# Mutating a nanobody against an MmcQ/YjbR family DNA-binding protein

Target, an MmcQ/YjbR family DNA-binding protein from Actinomycetota: MATMTDLDELALALPHATKERDGEGRPAYKVHGKLFCLHRSRRPDAVDPATGERLDDVLMFRVADLDVKELLLSDDRGIYFTTPHFNGYPAVLVRIPELAHLDRGELHDLVAEAWLTRAQKRVAKAWLAENAEG

Starting nanobody, numbered sequentially along the chain: EVQLVESGGGLVQPGGSLTLSCAASGFISDDVRDAWYRQAPGKKRELVAAIYSSGSTYYMDSVKGRFTISRDNAKNSVYLQMNSLRAEDTAVYYCAREDFDNLGRISWGQGTLVTVSS

Backbone model:
Amino acid sequence: MATMTDLDELALALPHATKERDGEGRPAYKVHGKLFCLHRSRRPDAVDPATGERLDDVLMFRVADLDVKELLLSDDRGIYFTTPHFNGYPAVLVRIPELAHLDRGELHDLVAEAWLTRAQKRVAKAWLAENAEG
Amino acid sequence: EVQLVESGGGLVQPGGSLTLSCAASGFISDDVRDAWYRQAPGKKRELVAAIYSSGSTYYMDSVKGRFTISRDNAKNSVYLQMNSLRAEDTAVYYCAREDFDNLGRISWGQGTLVTVSS
Repeated sequence: MATMTDLDELALALPHATKERDGEGRPAYKVHGKLFCLHRSRRPDAVDPATGERLDDVLMFRVADLDVKELLLSDDRGIYFTTPHFNGYPAVLVRIPELAHLDRGELHDLVAEAWLTRAQKRVAKAWLAENAEG
Repeated sequence: EVQLVESGGGLVQPGGSLTLSCAASGFISDDVRDAWYRQAPGKKRELVAAIYSSGSTYYMDSVKGRFTISRDNAKNSVYLQMNSLRAEDTAVYYCAREDFDNLGRISWGQGTLVTVSS
């Protein structure tokens, strides 16, 4: 259900969120210059097991802590993954086609939680107060 | 941007110890992964140990219990304490810093040679 267009809209709706693109057009989403979501470049730790080629469709989302990371990784849909490169780092990886297994509300929560890890406390508190009451 | 300088390599006997140092200068990010890699002649470069800004650490299996990675934020330096050294630890050791706020770009040091020889 969810797409990269949904990701772009949801990320940029968050306060002070900005988008950059790398030399290949891959988006990166930051708040106050701090990264919370990235279309990752080709890296040696993330390869297609069938071909051995480096993946070009990997998204990285910051998560609150390693406990949240383990919870997401335990999801039996198999949407969230990690590599040894990210051991000890609070982030999960998602292949772009796997976004289709998330509804927009679930993607919103993933993106907003990522943003919350990097947003200034004052900004995050204000956003939570506004969005928790509706 | 950031520059990394390794030191502390040298010749040591099996069972000996060395401390490698990596001093970072230039732009300082607060969301980084610092790591030590090593490369022996004719071998692929391999990750030895990593430390994240959170303080979390990671070690390759063959060095667990013998090597300790640490960071001194005041000195902007990363260390690798190597104990119980073996001949197979002989390699050029490289310090690397990945800056997650700079699209995951990695800066590398020049390397420092560690030789473990009887």

All structures and binding effects here are computed predictions, not measurements.

## Arginine 33 to glutamine

I can only afford candidates predicted to improve binding. Does arginine 33 to glutamine qualify?

Result: It doesn't; predicted binding is flat, so the starting design remains the parent, the best design so far. In the binder's CDR1 loop, Arg33 rests against target His85 and hydrogen-bonds to its backbone. Glutamine keeps the bond but not the packing. Binder Tyr52 also lets go of target Asn87 while binder Tyr58 meets target Pro84, and these shifts may offset one another.

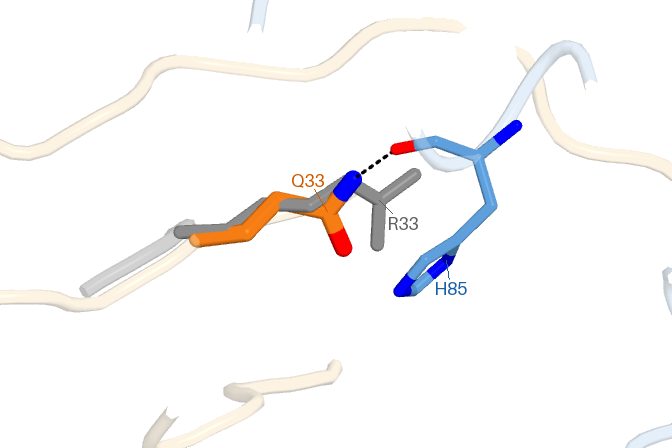
Arginine 33 to glutamine beside target His85, with the old side chain gray, the new one orange and the target blue. In every panel, a dashed line is a polar contact in that particular model; some don't hold up in repeat predictions, and the text doesn't count them.

## Aspartate 101 to glutamate

Would aspartate 101 to glutamate be worth keeping?

Result: No, predicted binding declines sharply. In CDR3, binder Asp101 forms a salt bridge with target Arg118, lies against target Lys34 and hydrogen-bonds to the backbone of target Leu35, while its own backbone bonds to target Lys30. The glutamate candidate cannot be placed reliably on the target. Since the charge is unchanged, the extra length is the likely problem.

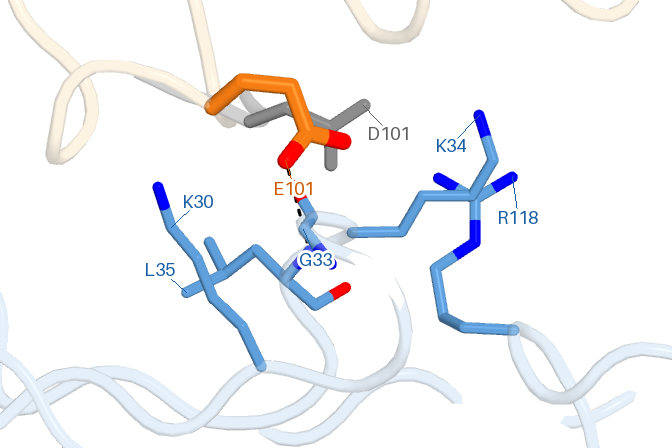
Aspartate 101 to glutamate, with target Lys30, Lys34, Leu35 and Arg118.

## Glutamate 98 to arginine

How does glutamate 98 to arginine stack up against the parent?

Result: Far behind it in predicted binding. Glu98, in the binder's CDR3, pairs with the positive charge of target Arg43 and both touches and hydrogen-bonds to target His85. With arginine, no convincing bound arrangement emerges. The mutation plausibly turns attraction to Arg43 into repulsion.

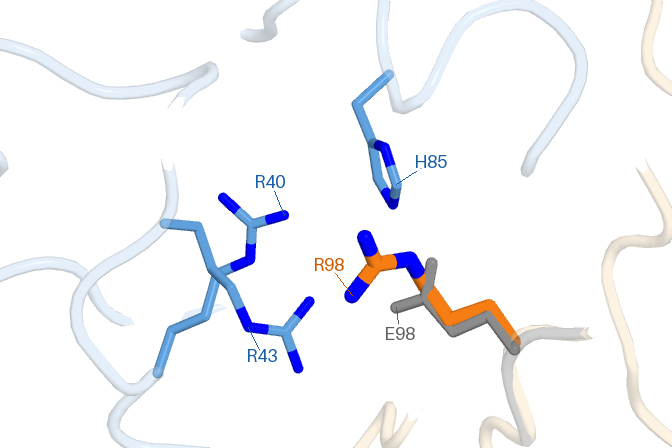
Glutamate 98 to arginine, laid onto the parent's pose, with target Arg40, Arg43 and His85.

## Aspartate 101 to methionine

Which direction does binding move with aspartate 101 to methionine?

Result: Steeply downward, the prediction says. This candidate has no dependable modelled complex, so its contacts are unknown. Methionine is longer than aspartate and nonpolar, and probably cannot replace the side-chain hydrogen bond to the backbone of target Leu35.

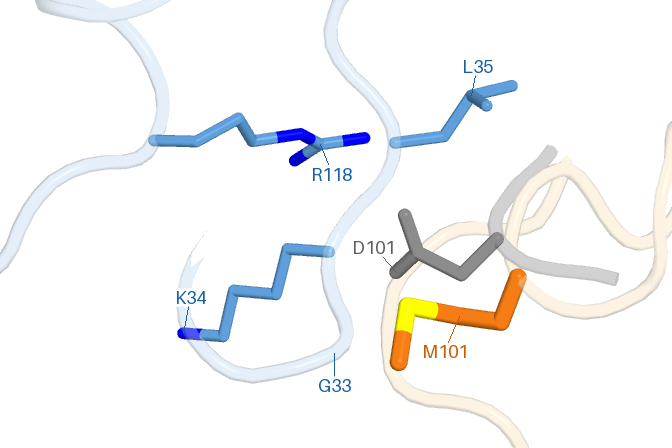
Aspartate 101 to methionine, with target Gly33, Lys34, Leu35 and Arg118.

## Aspartate 101 to asparagine

What does aspartate 101 to asparagine do to affinity?

Result: It raises predicted affinity, and this candidate becomes the parent. Binder Asn101 keeps the hydrogen bonds with target Lys30 and Leu35 but gives up the salt bridge to target Arg118 and the contact with target Lys34. Binder Asp31 also stops packing against that arginine.

Asparagine is nearly the size of aspartate, so a short polar shape seems to matter more here than charge. Its amide can also donate a hydrogen bond, which may suit the target's backbone.

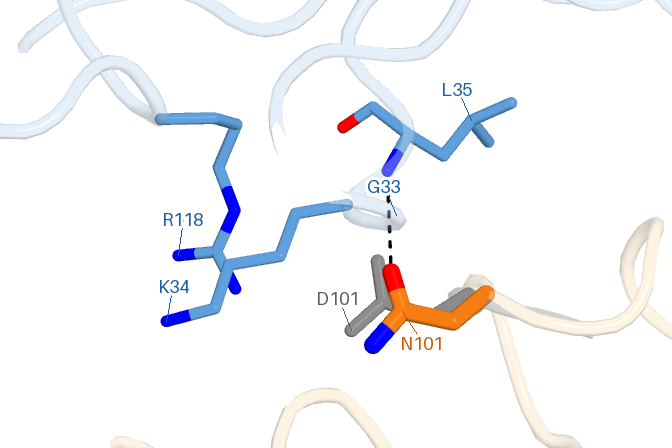
Aspartate 101 to asparagine, with target Gly33, Lys34, Leu35 and Arg118.

## Tyrosine 58 to aspartate

How does tyrosine 58 to aspartate affect recognition of the target?

Result: Predicted recognition improves, and the mutation joins Asn101 in the new parent. In the preceding parent, Tyr58 of CDR2 has no consistent contact with the target. Aspartate hydrogen-bonds to target Asn87. A carboxylate is a good acceptor for an asparagine amide, which probably accounts for the gain.

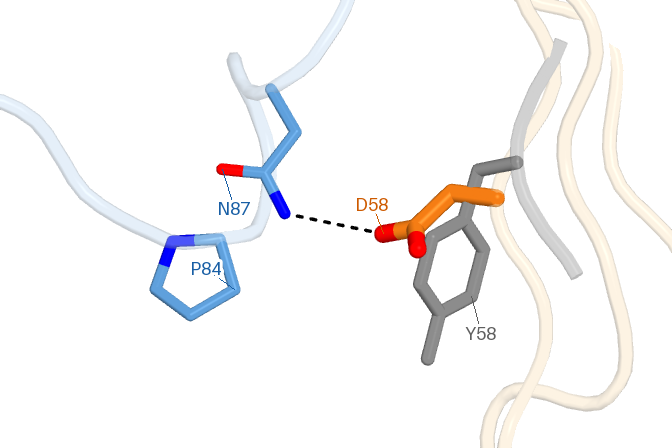
Tyrosine 58 to aspartate, with target Pro84 and Asn87.

## Glutamate 98 to serine

If my budget covers only improvements, does glutamate 98 to serine qualify?

Result: It doesn't; predicted binding goes down. Binder Ser98 only grazes target His85, losing glutamate's hydrogen bond there and its salt bridge with target Arg43. Binder Leu103 gains a backbone hydrogen bond to that arginine but leaves target Asp22, and binder Ser56 leaves target Gly88. Together with the arginine candidate, this suggests that position 98 needs an acid.

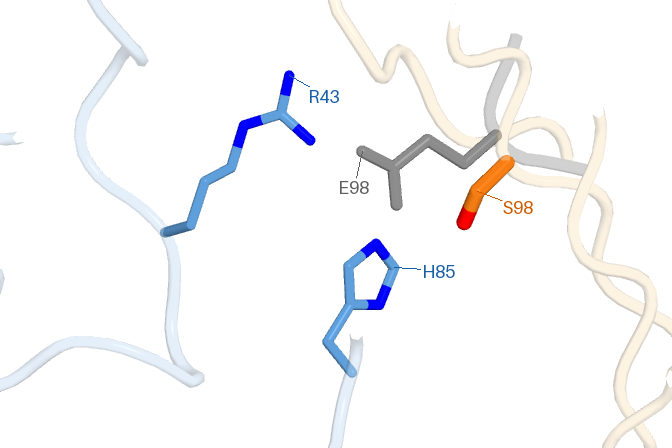
Glutamate 98 to serine, with target Arg43 and His85.

## Isoleucine 106 to glutamine

If isoleucine 106 to glutamine were adopted, would it be worth keeping?

Result: Not especially; predicted binding barely changes, and the parent stays. Ile106, in the binder's CDR3, only brushes target Arg43, whereas glutamine hydrogen-bonds to it. The new bond may do little more than repay the cost of taking both polar groups away from water.

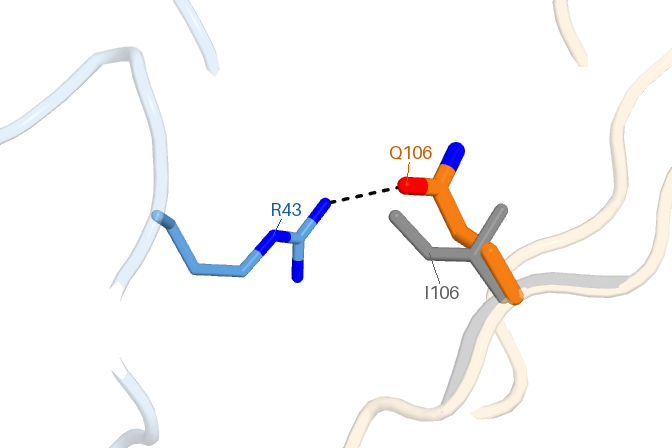
Isoleucine 106 to glutamine, with target Arg43.

## Arginine 33 to phenylalanine

Where does arginine 33 to phenylalanine stand relative to the parent?

Result: Far behind it in modelled binding. In this parent, binder Arg33 hydrogen-bonds to both the backbone and the side chain of target His85. Phenylalanine still lies against the histidine but makes neither bond. Binder Asp31 also loses its salt bridge with target Arg118, and binder Ser56 its contact with target Gly88. The rigid ring may fit poorly and disturb its neighbours.

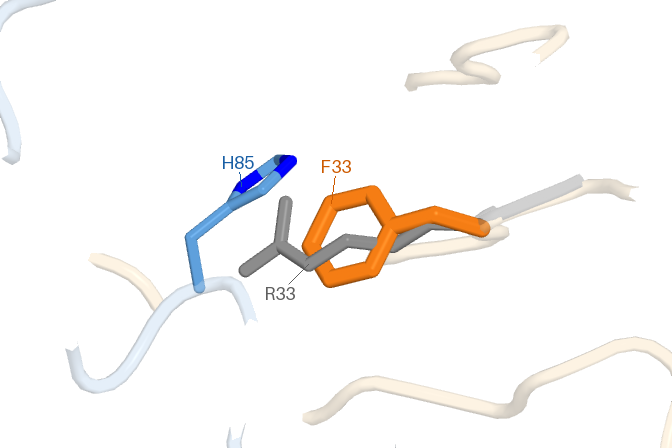
Arginine 33 to phenylalanine, with target His85.

## Asparagine 101 to methionine

Which way does asparagine 101 to methionine move binding?

Result: Downward in the prediction. Binder Met101 leans on target Lys34 and bonds to target Leu35 only backbone to backbone. Binder Phe100 and Asn102 gain hydrogen bonds to target Arg118 and Lys30, respectively. However, binder Asp30 loses its salt bridges with target Lys34 and Arg118, and binder Ser56 leaves target Gly88. The long nonpolar side chain seems to force a less favorable arrangement.

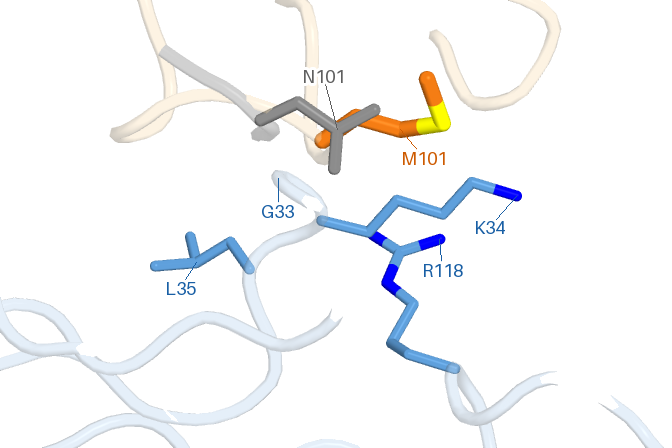
Asparagine 101 to methionine, with target Gly33, Lys34, Leu35 and Arg118.

## Asparagine 101 to glutamate

What does asparagine 101 to glutamate do to the binder's affinity?

Result: It lowers predicted affinity greatly. Binder Glu101 keeps the hydrogen bonds with target Lys30 and Leu35, rests on target Lys34 and forms a salt bridge with target Arg118. Binder Glu98 also gains packing against target His85. These contacts do not explain the drop. Glutamate fares badly on both parents, however, so its extra length may impose strain.

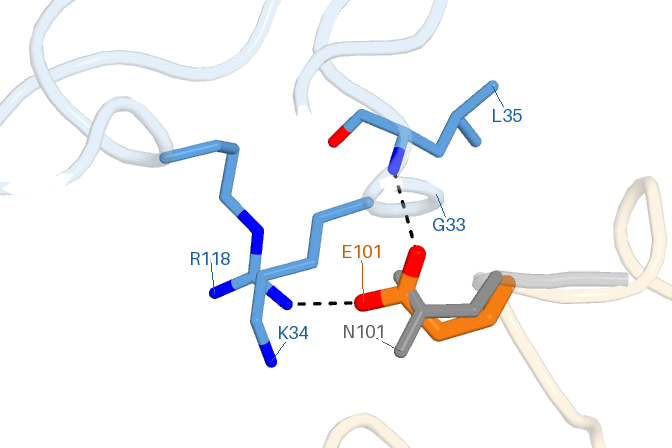
Asparagine 101 to glutamate, with target Gly33, Lys34, Leu35 and Arg118.

## Aspartate 58 to arginine

Can you explain the effect of aspartate 58 to arginine on recognition?

Result: Predicted recognition suffers badly. Binder Arg58 hardly meets target Asn87, and aspartate's hydrogen bond is gone. A new contact between binder Asn101 and target Lys34 does not compensate. This spot appears to prefer a compact acceptor to a long, positively charged donor.

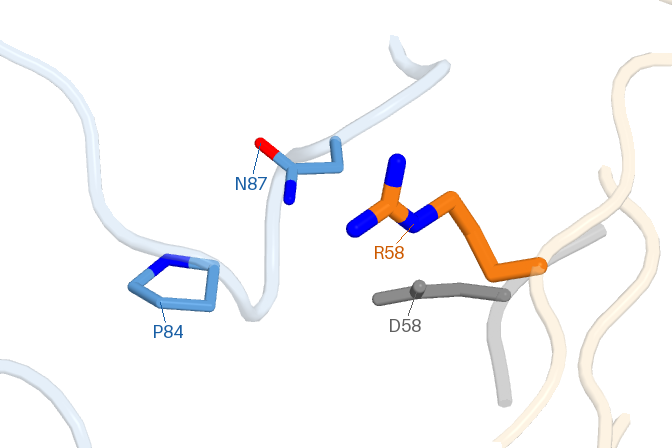
Aspartate 58 to arginine, with target Pro84 and Asn87.

## Aspartate 31 to lysine

I can fund only predicted gains in binding. Does aspartate 31 to lysine make the cut?

Result: It doesn't; computed binding falls steeply. Asp31, in the binder's CDR1, forms salt bridges with target Arg62 and Arg118, and both hydrogen-bonds to and rests against target Tyr89. The lysine candidate finds no trustworthy placement. A positive charge beside those arginines is probably repelled.

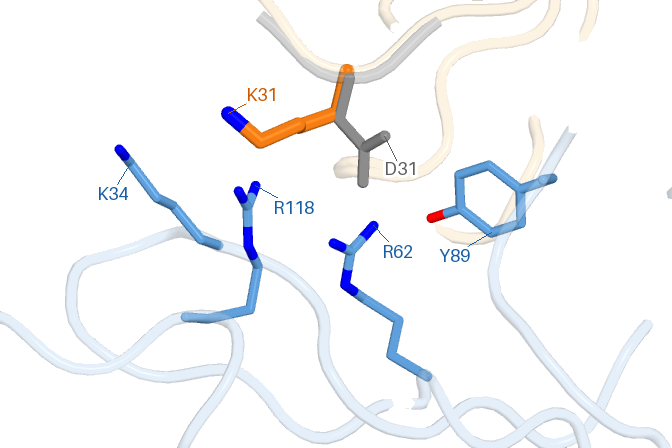
Aspartate 31 to lysine, laid onto the parent's pose, with target Lys34, Arg62, Tyr89 and Arg118.

## Arginine 33 to leucine

Is arginine 33 to leucine worth adopting for binding purposes?

Result: Not especially; predicted binding is about the same, so the parent keeps Arg33. Leucine sits against target His85 without hydrogen-bonding to it. Binder Asp30 loses its salt bridges with target Lys34 and Arg118, and binder Ser56 leaves target Gly88.

Meanwhile, the binder's framework engages: Tyr37 hydrogen-bonds to target His85, Lys44 bonds to the backbone of target Gly52, and Leu47 meets target Pro84. These gains, absent with phenylalanine, may balance the losses.

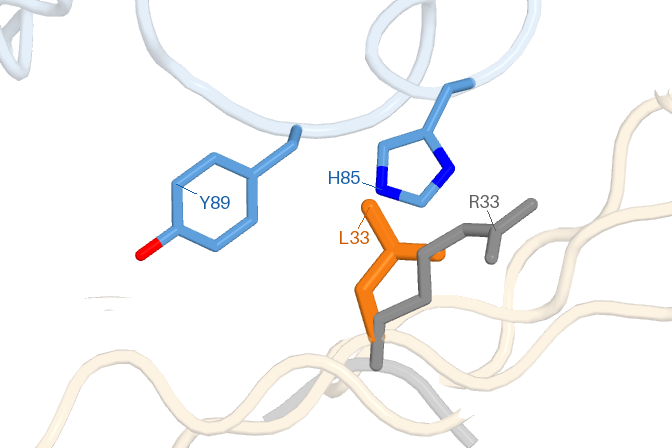
Arginine 33 to leucine, with target His85 and Tyr89.

## Arginine 33 to glutamine, alongside Asp58 and Asn101

How does arginine 33 to glutamine compare with the current parent?

Result: It falls behind in predicted binding. Binder Gln33 keeps the hydrogen bond to the backbone of target His85 but loses the packing and the bond to its side chain. The same mutation is neutral in the starting design, where arginine lacks that side-chain bond, so there may now be more to lose.

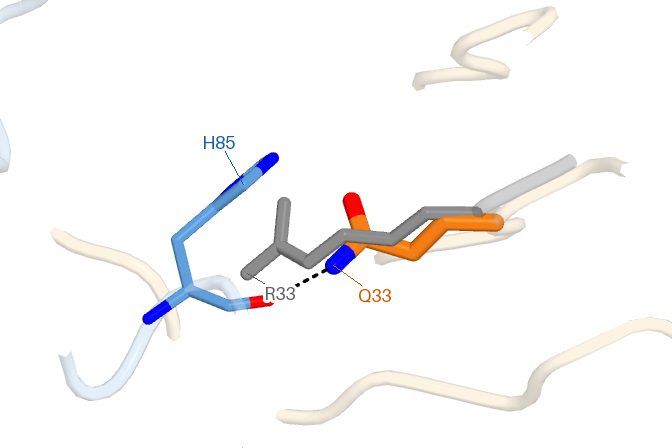
Arginine 33 to glutamine, with target His85.

## Tyrosine 52 to methionine

In which direction does tyrosine 52 to methionine take binding?

Result: Upward in the prediction, and the mutation is kept. Tyr52, in the binder's CDR2, hydrogen-bonds to the backbone of target His85 and lies against target Gly88 and Tyr89. Methionine gives up that bond and the glycine contact, settling against target Phe86 and Tyr89. Its flexible, sulfur-containing side chain probably fits these aromatic rings well enough to outweigh the loss.

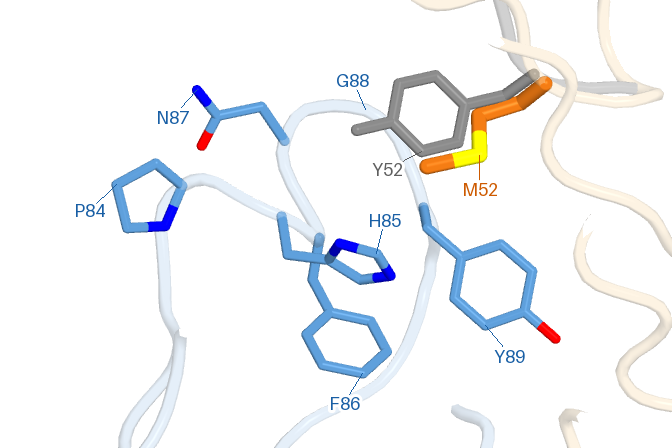
Tyrosine 52 to methionine, with the target loop from Pro84 to Tyr89.

## Tyrosine 52 to methionine, tyrosine 58 to aspartate and aspartate 101 to asparagine together

The best design overall carries these three mutations. Its predicted binding is far better than that of the starting design, and its interface is modelled with confidence.

Final nanobody: EVQLVESGGGLVQPGGSLTLSCAASGFISDDVRDAWYRQAPGKKRELVAAIMSSGSTDYMDSVKGRFTISRDNAKNSVYLQMNSLRAEDTAVYYCAREDFNNLGRISWGQGTLVTVSS

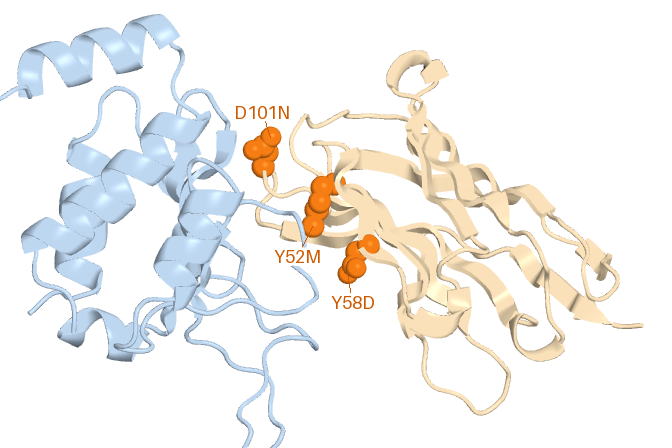
The whole final complex, with the target pale blue, the binder pale orange and the side chains that differ from the start as orange spheres.

## What this target wants from a binder

The predictions favor acids facing the target's arginines: binder Asp31 for target Arg62 and Arg118, and binder Glu98 for target Arg43. At binder position 101, they favor a short polar side chain that bonds to the backbone of target Leu35, with neutral asparagine ahead of aspartate.

Along the target loop from His85 to Tyr89, they favor flexible, nonpolar methionine at binder position 52 against the aromatic rings, and a compact acceptor, aspartate, at binder position 58 for target Asn87. Arginine at binder position 33 suits target His85, although leucine does about as well with rearranged contacts.

They argue against positive charge at binder positions 31, 58 and 98, serine at 98, and the longer glutamate or methionine at 101. At binder position 33, they disfavor phenylalanine, and also glutamine once Asp58 and Asn101 are present. An added hydrogen bond or salt bridge does not by itself ensure a predicted gain; the side chain apparently has to fit as well.